# A helical minibinder against a Micromonospora GNAT family N-acetyltransferase

Target acetyltransferase: MITTDHAAALAGTWAGFTVRLATTPDDLQAVVALRRRLRRHDAFYDPDGDALRDAVSYVWIAERDGDLVATGRAIPFATGAARSLEIDAPVADIGVDNSFMEIGGLVADPGSGLLAGQAIMRLATAWMAHNTACRRVFGFCRQPVTVFYRRLGFAVRPTPFVPTRSTVSGIPLFLIHRDLAAPV

Starting binder, 68 residues: DRERRRELERLDERMPEFYRRFKKKVKRIKKGPPNNDEEILRAALEHRQKFRKILADYDRIARRSRRR

Backbone model:
Amino acid sequence: MITTDHAAALAGTWAGFTVRLATTPDDLQAVVALRRRLRRHDAFYDPDGDALRDAVSYVWIAERDGDLVATGRAIPFATGAARSLEIDAPVADIGVDNSFMEIGGLVADPGSGLLAGQAIMRLATAWMAHNTACRRVFGFCRQPVTVFYRRLGFAVRPTPFVPTRSTVSGIPLFLIHRDLAAPV
Amino acid sequence: DRERRRELERLDERMPEFYRRFKKKVKRIKKGPPNNDEEILRAALEHRQKFRKILADYDRIARRSRRR
């Protein structure tokens, strides 16, 4: 059983979105379906890898009026499952260790605009800061997404890296990171 | 305190092992009969339940260390 701190499932409500952990088979199937619907043509789309990563991750969902409209994922670095390890991201440059979680897999229905993704990032990071041993988060994104993360208080490393092996080979990516205790 | 740190270190060593075991199970399922998406999902849910318990214990122990 998940402890009371983790089993609460609900991170909160913000801007009309309810953010909670995906905990049931139906939750995970809905997340898989959302990713396929919205991202199947995206270079980052990796459903086989997502199935593996979801098994060892906090998987967040945002709902509006009972409809799942967004998902995101936080992988404790201690699991060895971080996608940054697959692509040889230069995580040593930000001192990643087992106190970090890798955030990623953020997918939101366009009809919700940026608000559903923002709800996930605000509420899930606050939940993780309160309920986990994690002290920092990190991830990577393409250049246009860096503005979104800066608005959420992430530091963005200015030098991109280009993975040479993986499904995203050849795409310039930027490392992002933030203290979980920092205000969003 | 020293015992809690050792417990966290043991959990840190075990977490990648649980992930590797799950990856091997999924690879084995994919090499078997086709139409195996449901079997993979069930394996993922079973493994996730076990791993969530480990994560909850890890976080509880580490949070007590952090508050000190």

The binder laid two helices across a site combining nonpolar side chains with exposed backbone. Helix 1 covered target L52, A55, V56 and the stretch from A78 to A81. Helix 2 ran from target P25, L28 and Q29, past S57 and Y58, to the loop at T132 and A133.

All structures and outcomes here were computed, and no binding was measured. Each mutant was built on the best design so far, the current lead, and compared with it. Mutations always refer to the binder.

## Contacts along both helices

The first mutant, R48→K + A62→H, was predicted to be neutral, and the starting design remained the lead. In helix 2, R48 had hydrogen bonded to the backbone of target A22, D54 and S57 while lying against L28 and A55. Lysine, with a smaller charged group, kept the contacts with D54, S57 and A55 but lost A22 and L28. Histidine at 62 touched target A133, as alanine had.

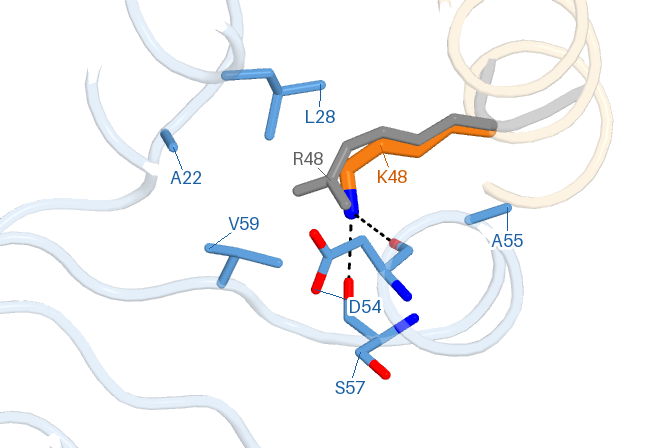
R48→K, with the old side chain in gray, the new one in orange, and target residues including A22, D54, A55 and S57 in blue. Dashes in these pictures mark polar contacts in a single prediction; the discussion ignores those that don't recur across predictions.

D12→M was favored by the calculation and became the current lead. The helix 1 aspartate had only grazed target A78 and N98, whereas methionine packed against both. A longer, uncharged side chain probably suited the methyl group of A78 better than a carboxylate did. Elsewhere, binder L41 reached target L28 and binder F51 reached target P76, although binder D59 lost its hydrogen bond to target Y58.

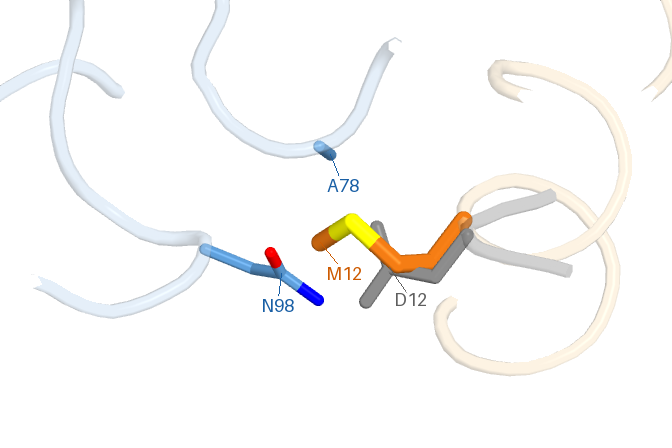
D12→M beside target A78 and N98.

M15→L, one turn further along, came out behind in the prediction. Methionine had spanned target A78 and T79, but leucine reached only A78, and binder M12 lost its own contact there. Since both side chains are hydrophobic, the difference probably lay in shape, with the unbranched methionine extending further.

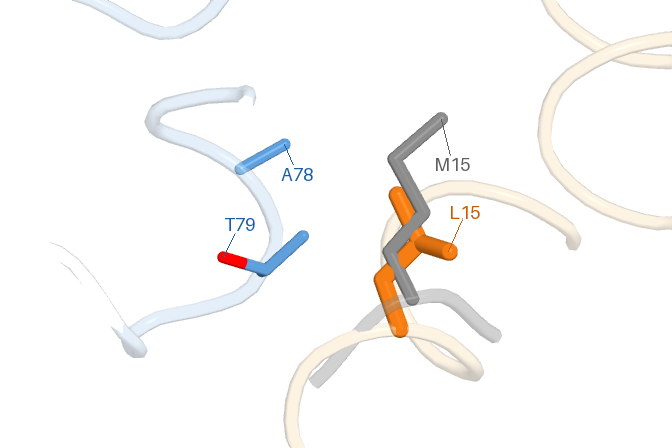
M15→L next to target A78 and T79.

With D59→H, late in helix 2, the modelled interface deteriorated. Histidine stayed against target T132 and formed a hydrogen bond to target Y58, but gave up the aspartate's bond to the backbone of A133. Binder F51 also left target P76. A compact hydrogen bond acceptor may have fitted this loop better than a ring.

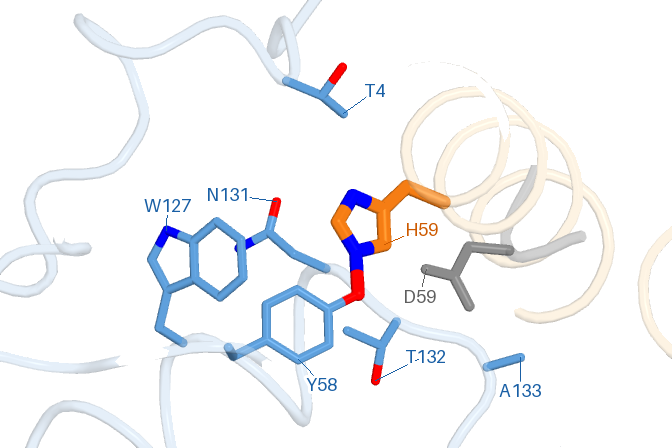
D59→H among target Y58, T132 and A133.

L45→R was predicted to be deleterious. This helix 2 leucine had rested on target P25 and L28, and arginine retained only P25. Binder L41 came away from target L28 and Q29 as well, and binder M12 from A78. A long, charged side chain seemed to disturb this nonpolar patch, and the return of the bond between binder D59 and target Y58 did not compensate.

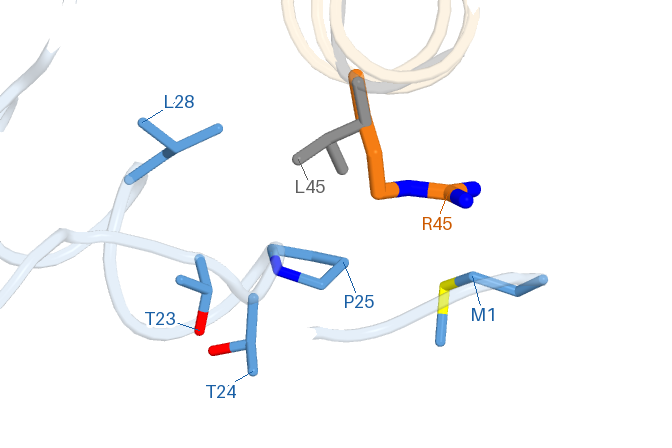
L45→R near target P25 and L28.

## Helix 1 at target L52

The double mutant Y19→M + V26→K fell far behind the current lead in the prediction. Y19 had covered target L52, V56, G80 and A81, and V26 had also leaned on L52. The mutant could not be placed reliably on the target, so its contacts were unknown. Losing a flat ring and putting a charge beside a leucine were both plausible causes, but their effects could not be separated.

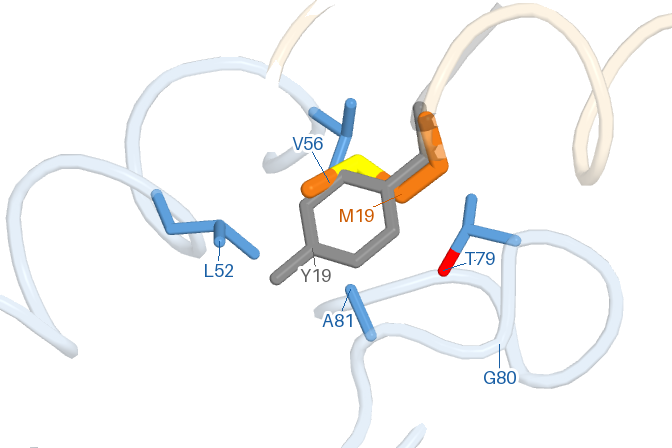
Y19→M with target L52, V56, G80 and A81.

K23→L was strongly disfavored by the calculation, and the position of the binder was again uncertain. The lysine had packed against target L52, presumably through the hydrocarbon part of its side chain. Leucine might have been expected to suit such a neighbor, so that contact did not explain the result.

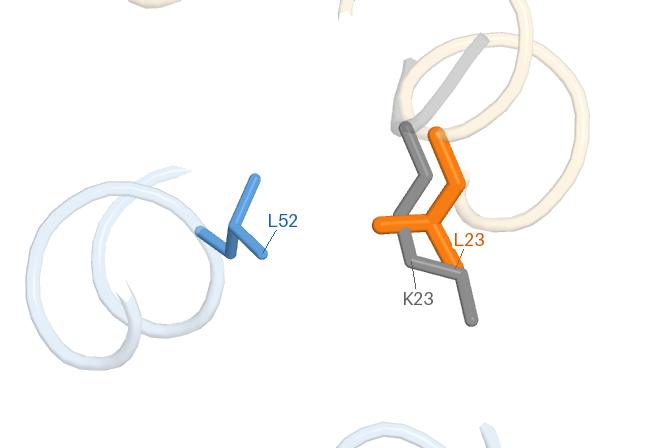
K23→L beside target L52.

## The binder's C-terminal end

R66→G made no appreciable difference to the prediction and was not kept. In the current lead, this loop arginine lay against target R135, bringing like charges together. Glycine made no lasting contact with the target. The loss of packing and the relief of repulsion may have cancelled, or the tail may simply have mattered little.

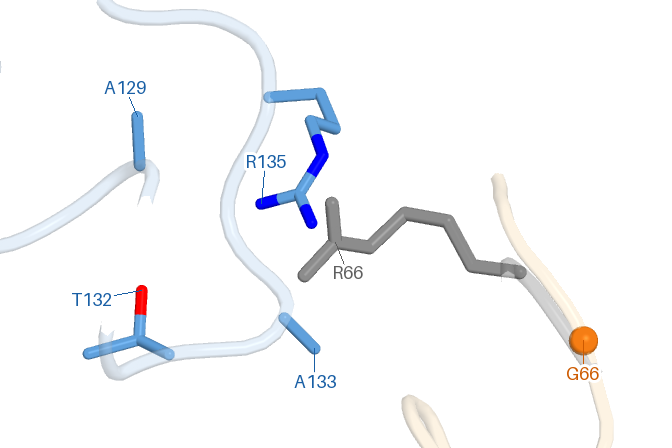
R66→G near target T132, A133 and R135.

The modelled interface deteriorated with A62→I. Alanine, near the end of helix 2, had only brushed target A133, and isoleucine packed against it. However, binder R63 lost target N131 and binder R48 lost target L28. Bulk alone was an unlikely cause, since histidine had been tolerated here alongside R48→K. Isoleucine's branching close to the backbone may have shifted the helix.

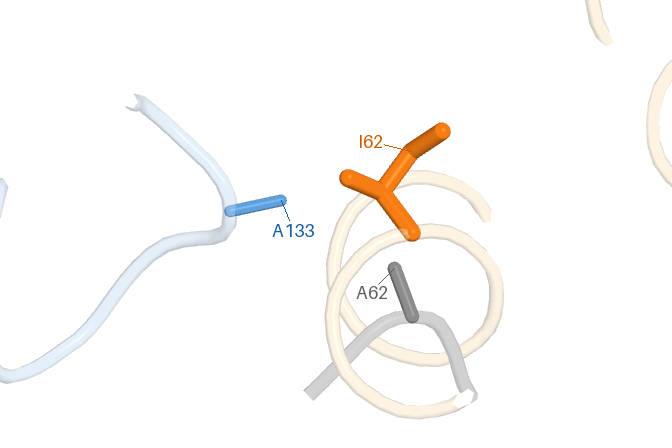
A62→I facing target A133.

## Around target A55 and V56

A44→V + H47→F came out ahead in the prediction, and both mutations joined D12→M in the current lead. The original helix 2 residues had each made only glancing contact with target A55. Valine now packed on A55 and phenylalanine on V56, which suggested that this nonpolar surface rewarded fuller hydrophobic cover, though neither mutation was tested alone. Contacts shifted elsewhere too: binder D59 regained its bond to target Y58, while binder M12 and M15 left target A78.

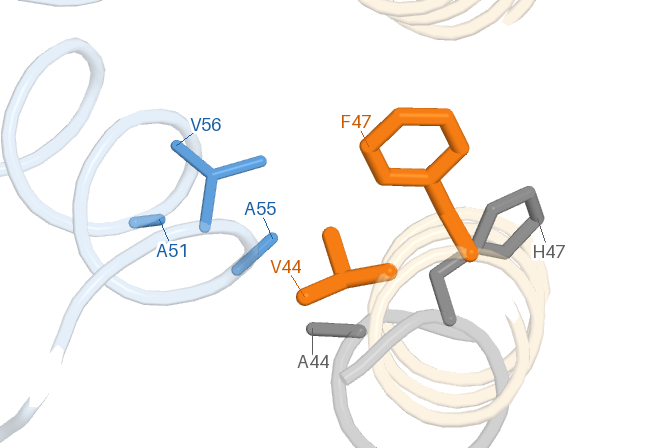
A44→V + H47→F beside target A51, A55 and V56.

The calculation was indifferent to Y19→H, so tyrosine stayed. The smaller ring held on to target V56 and A81 but no longer reached L52. Binder M12 and M15 returned to target A78, while binder P16 left target T79 and G80 and binder F47 left V56. Histidine apparently supplied enough of a flat surface, with the other shifts roughly balancing.

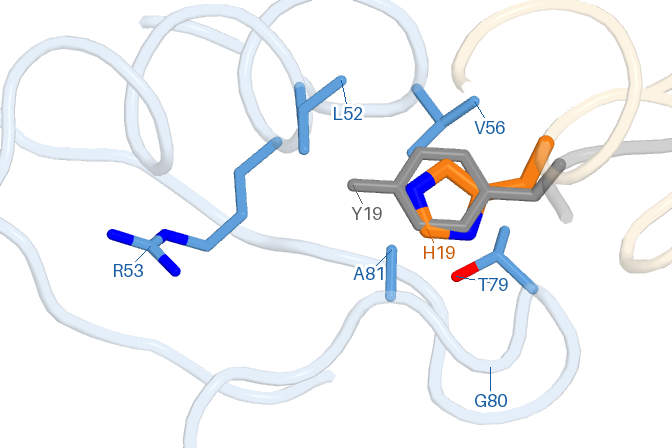
Y19→H among target L52, V56 and A81.

L45→T + R48→H came out level with the current lead in the prediction and was set aside. Threonine touched target P25, as leucine did in this lead. Histidine preserved the arginine's packing on target L28 and A55, and its backbone hydrogen bond went to S57 instead of A22. Position 45 could therefore accept a small polar residue, at least in this pairing.

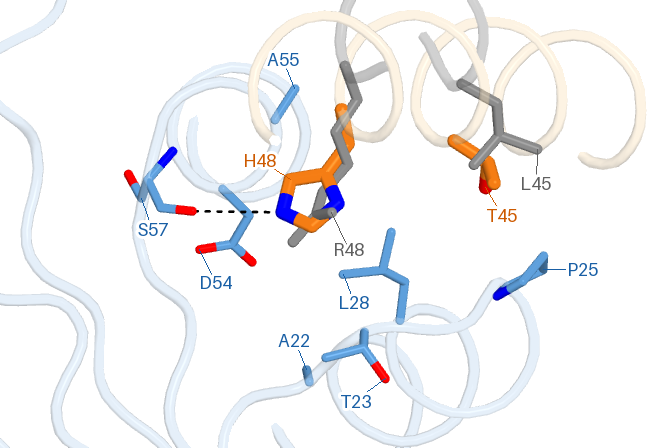
L45→T + R48→H with target A22, P25, L28, A55 and S57.

R48→I was predicted to be beneficial and was carried into the current lead. Isoleucine gave up the arginine's hydrogen bond to the backbone of target A22 and its contact with L28, packing instead on D54 and A55. In helix 1, M12 and M15 regained target A78 and F18 reached target V56, although binder F47 left V56 and binder D59 lost its bond to target Y58. A compact hydrophobic residue may have let the helices settle better than arginine, lysine or histidine had, without the cost of burying a polar group.

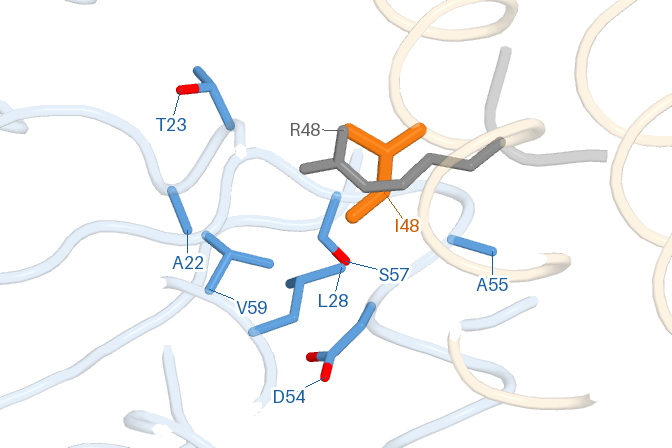
R48→I near target A22, L28, D54 and A55.

## Helix 2 and the target's strands

With E38→D + I48→R, the modelled interface deteriorated sharply. Neither acidic residue at 38 had a stable contact with the target. The restored arginine hydrogen bonded to the backbone of target A22 and D54, but binder M12 and M15 lost target A78 and binder F18 lost V56. This undid the helix 1 contacts that had come with isoleucine. Aspartate, a poorer helix former than glutamate, may have added to the loss.

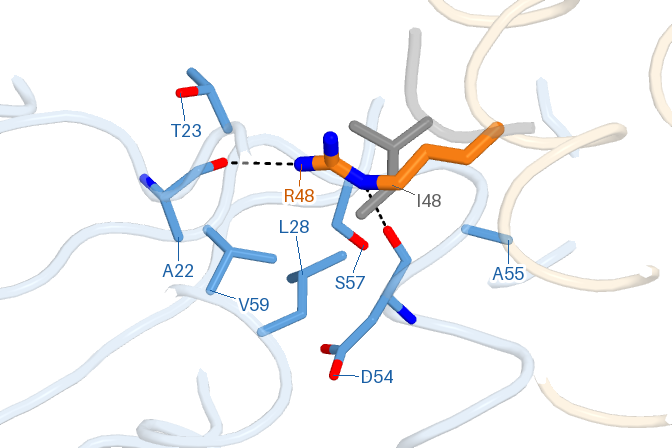
I48→R with target A22, L28, D54 and A55.

R52→F was predicted to be strongly deleterious. The binder's arginine had lain against target H6 and L21 and hydrogen bonded to the backbone of A22. Phenylalanine packed on target I2, L21, S57 and Y58 but could not make that bond. With isoleucine at 48, the change may have left the backbone around A22 without a polar partner.

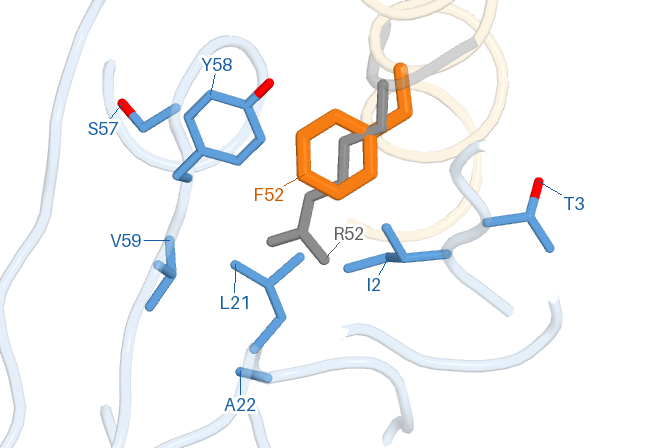
R52→F among target I2, L21, A22, S57 and Y58.

F51→S + K53→S was heavily disfavored by the calculation, which gave no dependable placement for the binder. F51 had bridged target V56, P76 and T79, whereas K53 had no consistent target contact. Removing the ring from that largely nonpolar patch was the likelier cause, although the pair was not separated and two serines could also have weakened the helix.

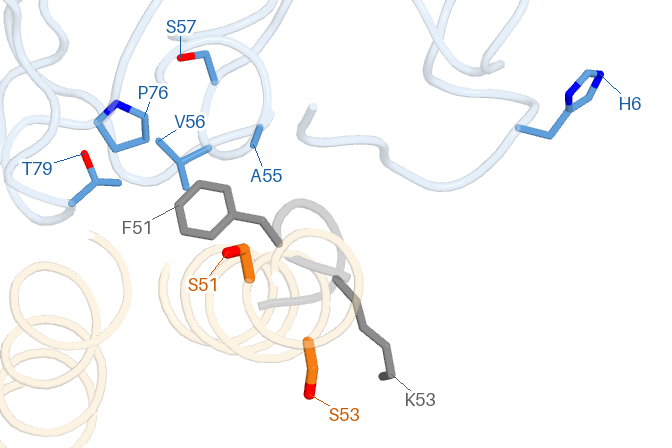
F51→S + K53→S near target V56, P76 and T79.

I48→R + R52→F was predicted to be neutral, leaving the current lead in place. Phenylalanine packed on target V56, S57 and Y58, while R48 hydrogen bonded to the backbone of A22, D54 and S57. Helix 1 again lost the contacts of M12 and M15 with target A78, but binder Y19 gained a bond to the backbone of target L52. Because R52→F alone had fared so poorly, the positions appeared coupled: arginine at 48 may have taken over the bond to A22 while the ring added packing.

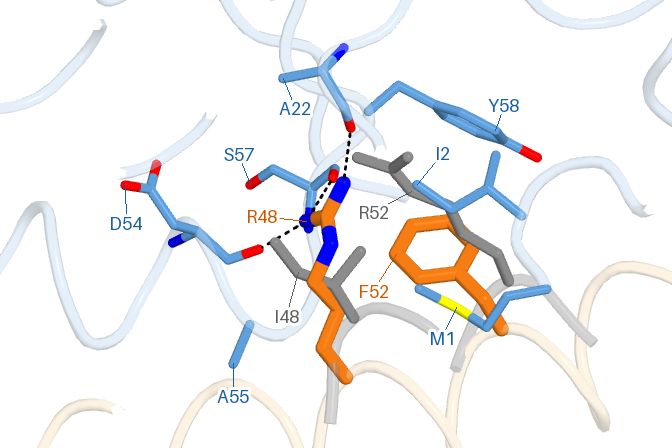
I48→R + R52→F with target A22, D54, S57 and Y58.

## The whole interface

The best design overall carried D12→M + A44→V + H47→F + R48→I. It came out far ahead of the starting binder in the prediction, with a confidently modelled interface.

Final binder: DRERRRELERLMERMPEFYRRFKKKVKRIKKGPPNNDEEILRAVLEFIQKFRKILADYDRIARRSRRR

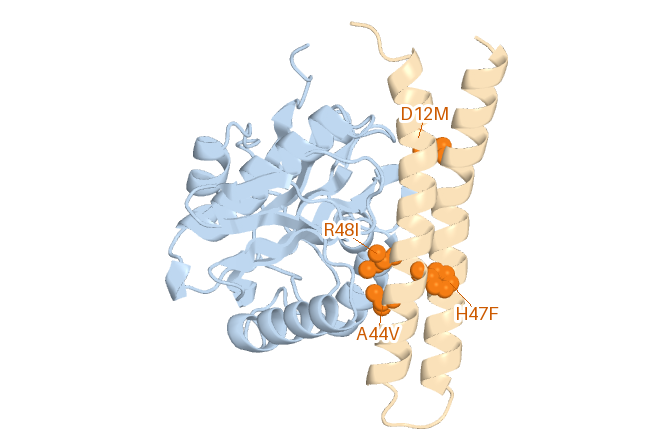
The final complex, with the target in pale blue, the binder in pale orange and the side chains that differ from the start as orange spheres.

The predictions favored hydrophobic cover over the middle of the site. On helix 1, that meant methionine at 12 and 15 against target A78, N98 and T79, and a ring at 19, tyrosine or histidine, over target V56 and A81. Binder F22, K23 and V26 gathered around target L52, and binder K30 formed a salt bridge with target D48, though of these only K23 was tested alone.

On helix 2, the calculation favored an uncharged residue at 45 by target P25, isoleucine at 48 against target D54 and A55, and probably the aromatic F51 across target V56, P76 and T79. V44 and F47 were favored as a pair, although in the final model V44 rested on target A51 and F47 had no clear target contact. The preferred polar contacts were to target backbone: aspartate at 59 for A133, and an arginine for A22, best supplied from 52 with isoleucine at 48.

The predictions argued against leucine at 15 or 23, arginine at 45, histidine at 59, isoleucine at 62, and the pairs Y19→M + V26→K, F51→S + K53→S and E38→D + I48→R. Above all, they favored adding hydrophobic packing where it fitted while keeping an arginine at 48 or 52 within reach of the target's A22 backbone.